The binder covers a broad surface of TauD, a taurine dioxygenase from Cyanophyceae, made up of open β-strand edges, the largely hydrophobic side chains beside them, and the loops that connect them. The starting design is a minibinder of 63 residues. All structures and binding outcomes described here are computed, and none has been measured.

Target sequence: MNALYVVMLYGVEVPPEGLDGQPHTTEFIDMLEAYNKLDKEQQKLLENISLYQKAPVFSKEAIDIPKKVHPIVSTHKVTGQKGLYMGSYGAVPVGMENEPEKGKEFVQDLFETVLTRTPIYSHVWQKGDVLFWDNSQVMHRGLPYDATKYKRVALRLGVVDNLEAES

Starting binder sequence: QRRAGVYVARMPLEELLGLLGVELDVDDEDEDEEEIAVKDTPDGYRQTAQKLRNVYDDEWVQF

Computed backbone of the complex, before any changes:
Amino acid sequence: MNALYVVMLYGVEVPPEGLDGQPHTTEFIDMLEAYNKLDKEQQKLLENISLYQKAPVFSKEAIDIPKKVHPIVSTHKVTGQKGLYMGSYGAVPVGMENEPEKGKEFVQDLFETVLTRTPIYSHVWQKGDVLFWDNSQVMHRGLPYDATKYKRVALRLGVVDNLEAES
Amino acid sequence: QRRAGVYVARMPLEELLGLLGVELDVDDEDEDEEEIAVKDTPDGYRQTAQKLRNVYDDEWVQF
Repeated sequence: MNALYVVMLYGVEVPPEGLDGQPHTTEFIDMLEAYNKLDKEQQKLLENISLYQKAPVFSKEAIDIPKKVHPIVSTHKVTGQKGLYMGSYGAVPVGMENEPEKGKEFVQDLFETVLTRTPIYSHVWQKGDVLFWDNSQVMHRGLPYDATKYKRVALRLGVVDNLEAES
Repeated sequence: QRRAGVYVARMPLEELLGLLGVELDVDDEDEDEEEIAVKDTPDGYRQTAQKLRNVYDDEWVQF
């Protein structure tokens, strides 16, 4: 499993609003809580499933080939706590490479379960906000805003254990 | 404050850069520019830093 991976986002320039009268937010889910809210049958099922995960790459165009495989059920190296590590682009169950639509359905169904059962923290951005988290334990997404109208500039910092960088 | 495993604070940009030792030019006015800096720390961690302009992904991610 990967070492600690801390991600920080900082709001340099922040849209004053999102779409459709909503505030500009980033949403977060505690993936340790998400795991613990699964029933035991699902926890068992998932323990033997791995996903193809992207390396830490900050550009969408660089996802042609998965560079790392991780179990969906993670165990934190320091605390021993179990959580869900679902990743993003190219997340396909190992063994379903030739059935990509079934692989997508499996991942989508799991995401739906997580989103239904686990509270979501919606952070409303202000200039100068510093948000940081253990990326092995937290899943996030940015919500849309009108980029033809507003400018968004953020600073993202990632910190990983250097001994865990090879695999 | 900690919510959903996320720690929240607020500080001026200059203070943040000083604390983190980051040498990105965040005042660059070029749009769609991304900058990546990579630094190994003395305690055996690898630090990366990136300026994001008008970039977001409304898909759920863990990286």

The binder's first strand pairs with the target backbone at V130 and F132, and its first helix rests on target M8 and Y10. Its third strand runs along target A154 to N162. A C-terminal loop then sets binder W60 among target F28, I29, L115, M139 and their neighbours. Each variant is built on the running best, initially the starting design, and compared with it.

Following T48I, the binder–target complex shows improved predicted binding. In the third strand, threonine donates a side-chain hydrogen bond to the backbone of target G158. Isoleucine gives this up, keeps the main-chain pairing and lies against target F58, while binder Q50 gains a hydrogen bond to the F58 backbone. A nonpolar side chain probably suits this aromatic neighbour better than a hydroxyl does. T48I is carried forward.

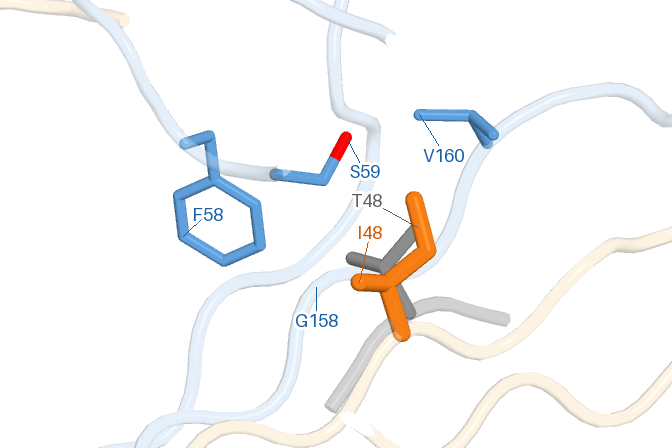
T48I, with the old side chain in gray, the new one in orange, and target F58, S59, G158 and V160 in blue. Only one of the repeated predictions is pictured each time, with dashes for its possible hydrogen bonds; only those that persist from model to model count as bonds in the text.

If we introduce Q50E, the prediction is steady binding. This third-strand glutamine hydrogen-bonds to target R156. Glutamate makes that link a salt bridge and shifts another hydrogen bond from the backbone of target F58 to that of S59. The charge pair may be offset by the cost of desolvating it, or by the lost bond between binder D40 and target N162. Q50 stays.

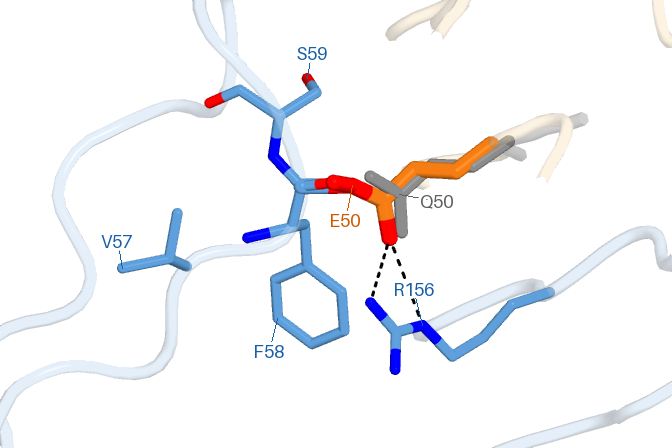
Q50E with target V57, F58, S59 and R156.

In the L16F and Y56F variant, predicted target binding is diminished. In the helix, F16 exchanges contact with target M8 for L155. In the C-terminal loop, Y56 lies along target G142 to Y145, whereas phenylalanine retains only P144. The hydroxyl may help position the ring, or the bulkier helix residue may fit poorly, and the two effects cannot be separated. Neither replacement is kept.

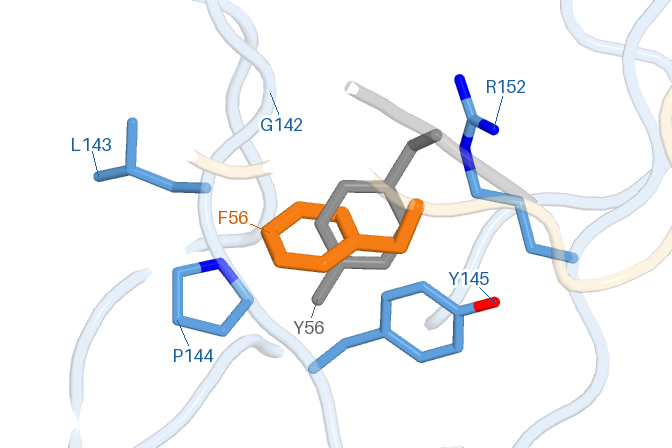
Y56F with target G142, L143, P144, Y145 and R152.

Following D57E, the modelled complex shows improved binding. Both acids at this loop position form a salt bridge with target R156 and a main-chain bond with G142, and glutamate loses the hydrogen bond to target H140. Its extra methylene may let the charges meet with less strain, although no new contact explains the gain. D57E joins the running best.

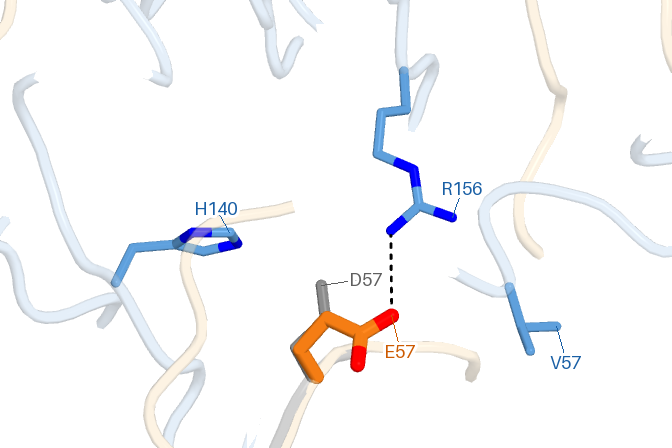
D57E with target V57, H140 and R156.

If we introduce Y45N and F63Q, we see looser predicted binding. In the third strand, asparagine trades the tyrosine's packing against target V159 and D161 for a hydrogen bond to the N162 backbone. At the C terminus, glutamine touches target P56 in place of L4, F58, H140 and R156. The salt bridge from binder E57 also disappears. Loss of aromatic surface at either site could contribute, and the pair is dropped.

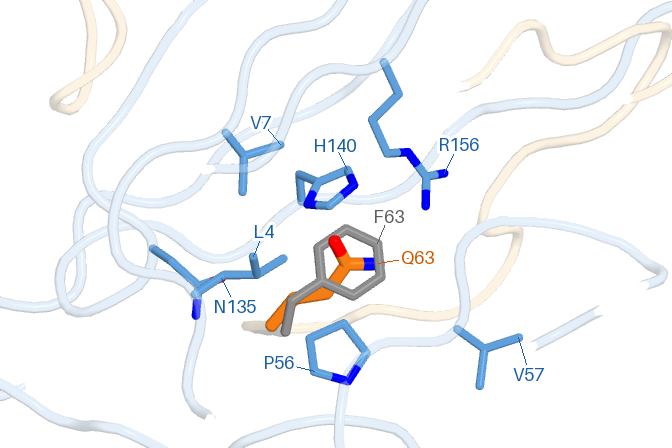
F63Q with target L4, V7, P56, V57, N135, H140 and R156.

With V8I, computed target binding is diminished. Valine in the first strand rests against target L131, and isoleucine keeps that contact while also reaching Y121. The contacts do not explain the decline, though the additional methyl group may crowd a site that valine already fills. V8 is retained.

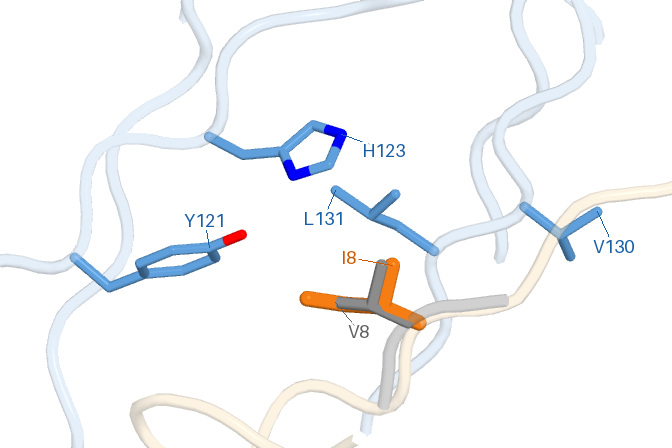
V8I with target Y121, H123, V130 and L131.

Following A4Y and V61Y, the complex shows severely impaired predicted binding. In the N-terminal loop, alanine only grazes target F28, I29, D30 and nearby residues, while tyrosine lies against P119 and Y121. In the C-terminal loop, Y61 adds packing against target H140, which binder F63 ceases to contact. One or both rings may displace neighbouring parts of the interface. Neither is carried forward.

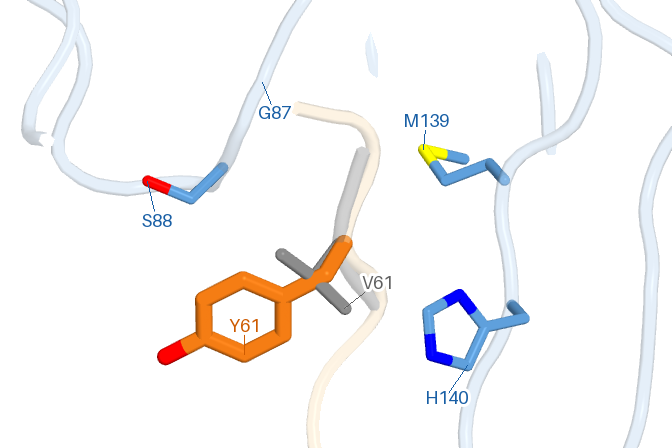
V61Y with target G87, S88, M139 and H140.

If we introduce Y7S, binding is expected to hold steady. Serine preserves both the first strand's backbone bond to target F132 and contact with that residue, suggesting that the ring is dispensable. Binder A4 settles against target I29 and D30, while binder I48 and Q50 lose their hold on target F58. The running best is unchanged.

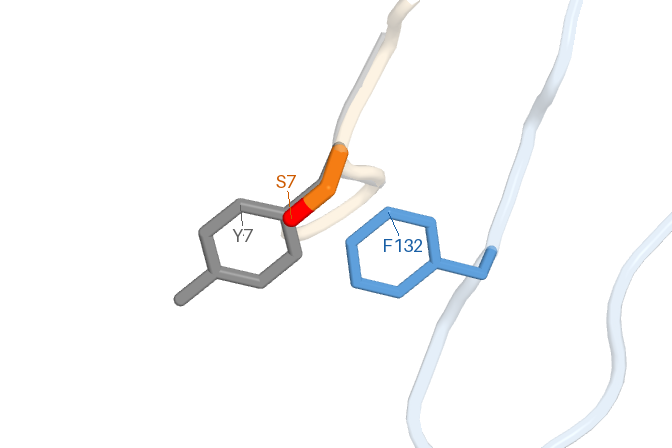
Y7S with target F132.

In the W60Y and F63Q variant, modelled target binding is diminished. Within the C-terminal loop, Y60 gains a hydrogen bond to target E27 and contact with F111, but loses F28 and I120, perhaps because it fills the site less fully than tryptophan. Q63 exchanges the phenylalanine's packing for contact with target P56 and a hydrogen bond to R156, and binder E57 again loses its salt bridge. Both replacements are discarded.

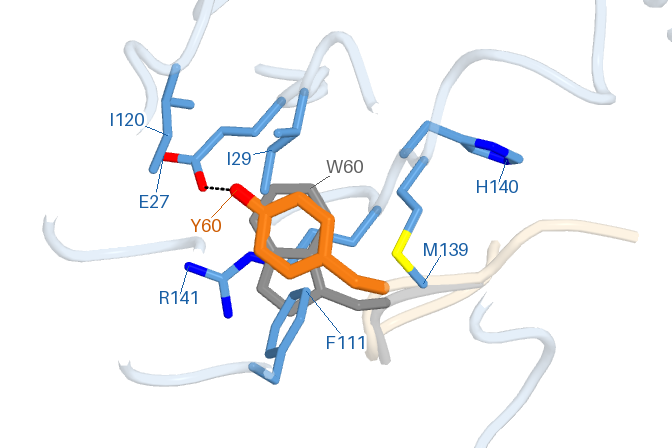
W60Y with target E27, I29, F111, I120, M139, H140 and R141.

Following Y7S and E33V, the complex shows improved computed binding. S7 again maintains the contacts with target F132. In the second strand, E33 has no stable partner on the target, whereas valine reaches target F58. Because Y7S alone is neutral on the same running best, the gain probably comes from putting a nonpolar residue beside that ring, possibly with help from the serine. Both replacements are carried forward.

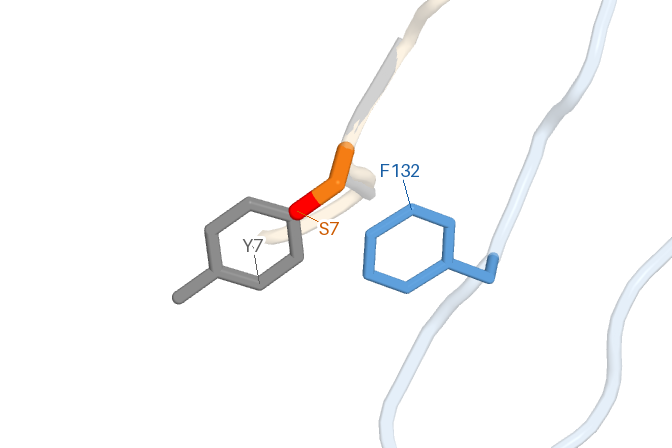
Y7S, here paired with E33V, shown with target F132.

If we introduce F63Q alone, the prediction is steady binding. In the current running best, the terminal phenylalanine lies against target A55, P56 and G87. Glutamine keeps P56 and hydrogen-bonds to target R156, which may compensate for the lost packing. This points to Y45N and W60Y as the costly members of the earlier pairs, though only tentatively, since F63 sits differently in that earlier background. F63 stays.

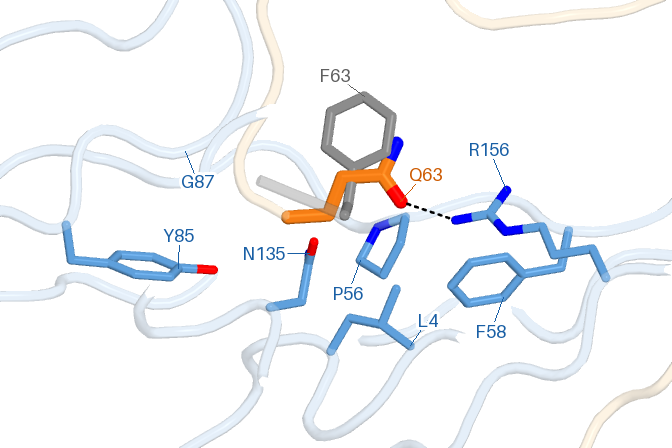
F63Q with target L4, P56, F58, Y85, G87, N135 and R156.

With E29D and F63I, predicted target binding is preserved. The shorter acid at binder loop position 29 still forms a salt bridge with target K151. The terminal isoleucine keeps target P56 and G87 and touches Q53 and K54 in place of A55, although the backbone bond to N135 is lost. Both sites appear to tolerate similar chemistry in a different shape. The pair is not adopted.

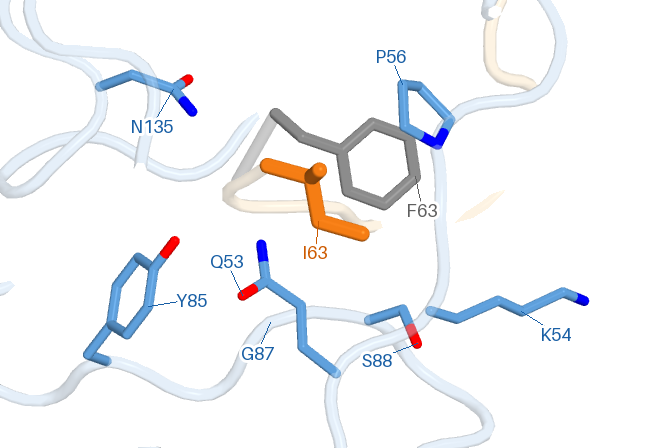
F63I with target Q53, K54, P56, Y85, G87, S88 and N135.

Following Q1S and Q47L, the modelled complex shows improved binding. The N-terminal glutamine has no stable target contact, and serine only brushes target D30 and E33. In the third strand, leucine turns a marginal contact into packing against target V159. Binder I48 and Q50 regain target F58 as binder V33 leaves it, and binder E35 hydrogen-bonds to target S59. The nonpolar match with V159 is chemically plausible, but neither replacement is tested alone. Both enter the running best.

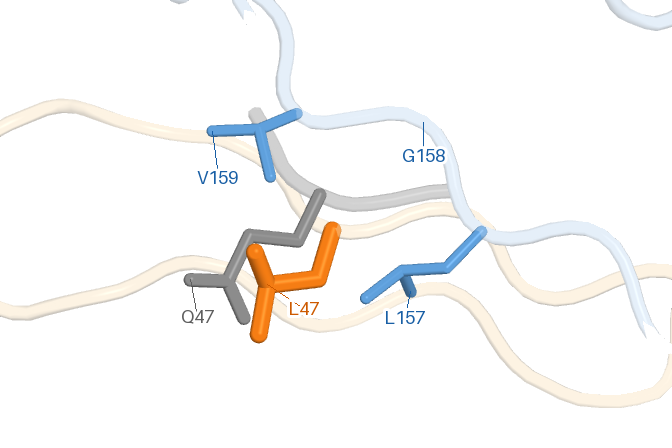
Q47L with target L157, G158 and V159.

If we introduce V6L and V61A, we see looser computed binding. In the N-terminal loop, V6 sits among target F28, Y121, L131 and W133. Leucine loses L131, and binder A4 comes away from target F28 and I29. In the C-terminal loop, A61 keeps its backbone pairing with target H140 but no longer reaches S88. Either change in shape could weaken the fit, and both valines are retained.

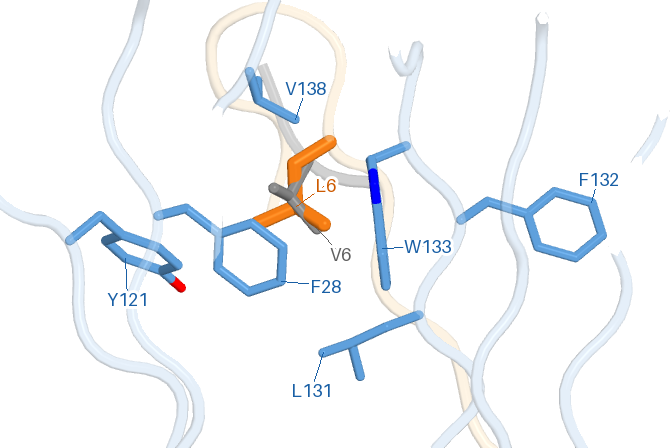
V6L with target F28, Y121, L131, F132, W133 and V138.

In the L13K variant, target binding is predicted to be preserved. Lysine at this helix position keeps the backbone hydrogen bond and packing with target Y10, but loses V12. Its aliphatic stem presumably stands in for much of the leucine. The running best keeps L13.

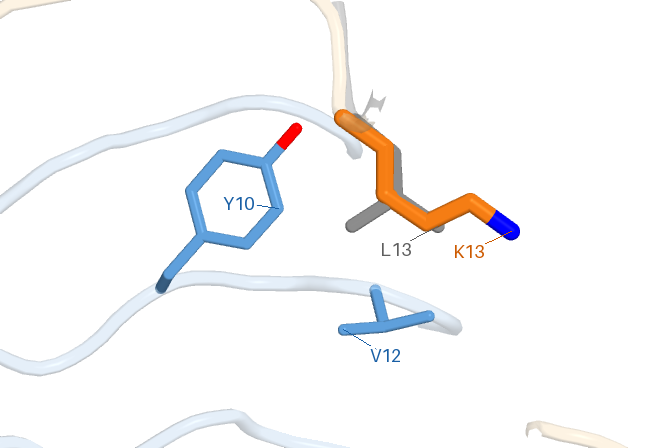
L13K with target Y10 and V12.

Following R10A, the complex shows unchanged predicted binding. The first-strand arginine forms a salt bridge with target D129 and a hydrogen bond to Q126, whereas alanine merely skims G128 and V130. These polar links may contribute little net energy because water competes for the same groups. The replacement is not carried forward.

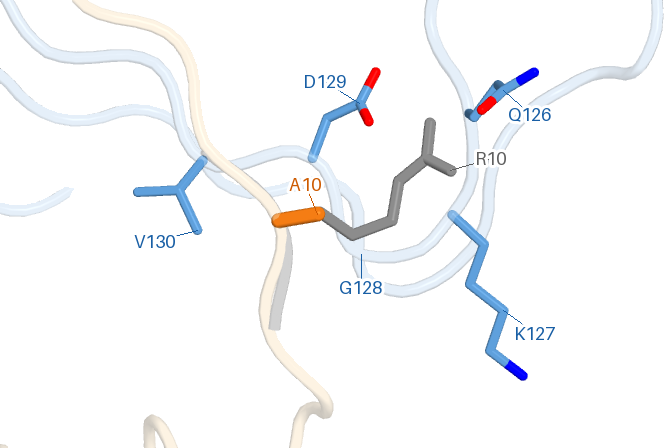
R10A with target Q126, K127, G128, D129 and V130.

If we introduce L13Y and N54D, looser binding is expected. In the helix, tyrosine keeps the leucine's contacts with target Y10 and V12, but binder L24 and V26 lose V12. In the loop after the third strand, aspartate preserves the hydrogen bonds to target Y145 and R152. The ring may push its neighbours aside, or the added charge may be unfavorable, and the contacts do not settle which. The pair is dropped.

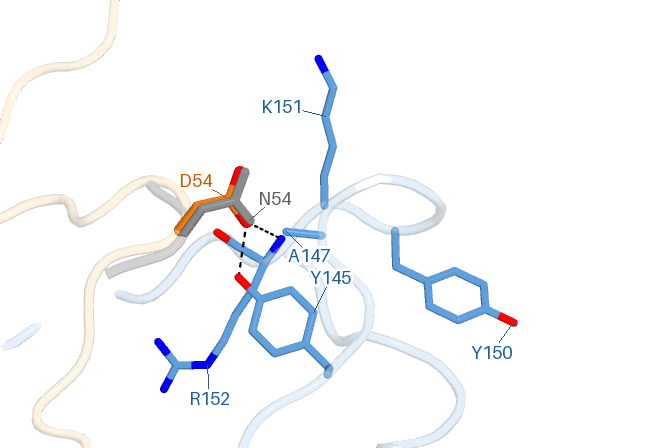
N54D with target Y145, A147, Y150, K151 and R152.

With A9W, modelled target binding is preserved. Tryptophan maintains the first strand's backbone bond to target V130 and adds contact with F132. There seems to be room for a large ring here, but no net benefit from it. A9 stays.

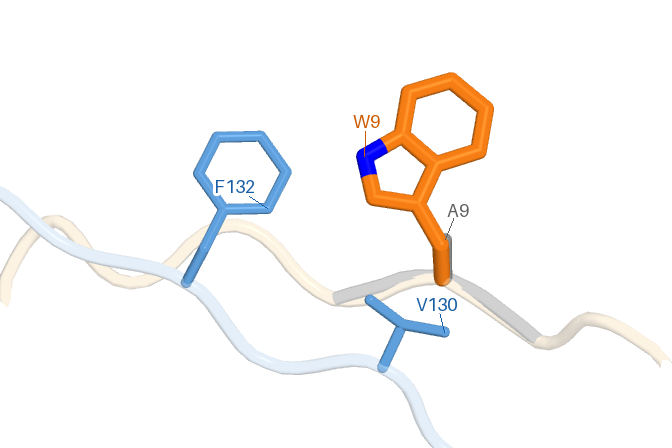
A9W with target V130 and F132.

The overall best design carries Q1S, Y7S, E33V, Q47L, T48I and D57E. Its predicted binding is far better than that of the starting design, and its interface is modelled with confidence.

Final binder sequence: SRRAGVSVARMPLEELLGLLGVELDVDDEDEDVEEIAVKDTPDGYRLIAQKLRNVYEDEWVQF

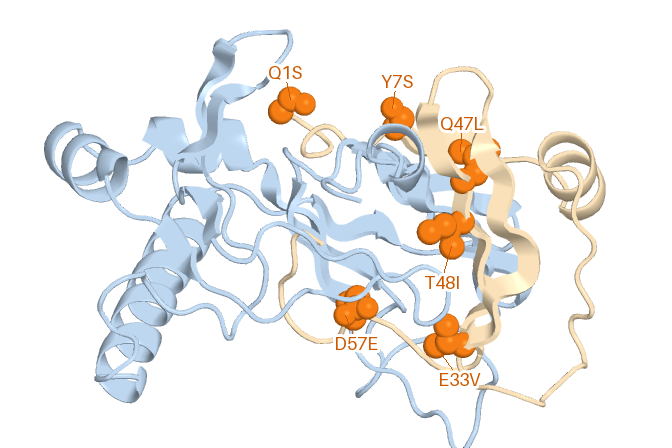
The final complex, with the target in pale blue, the binder in pale orange, and side chains that differ from the start as orange spheres.

For this target, the predictions favor a binder that pairs its backbone with the strand edges at target V130 to F132 and A154 to N162, and supports that pairing with well-fitted side chains. Aliphatic residues suit the surface around target F58 and V159. The clearest case is isoleucine at binder position 48, while valine at 33 and leucine at 47 each belong to a favorable pair. Facing target R156, glutamate is preferred to aspartate at binder position 57, whereas a new acid at 50 brings no predicted gain. Binder W60, Y45 and Y56 provide aromatic packing and are best retained, although the evidence for each comes from paired replacements.

The predictions also favor keeping the binder's compact residues, with alanine at 4 and valine at 6, 8 and 61, since every variant that enlarges one of them fares worse. Rings at helix positions 13 and 16 and aspartate at 54 appear only in unfavorable pairs and call for caution. Binder positions 7, 9, 10 and 63 are more permissive, and 13 accepts lysine. Bulk or charge added merely to make another contact is best avoided, because at this interface an extra contact alone does not reliably improve predicted binding.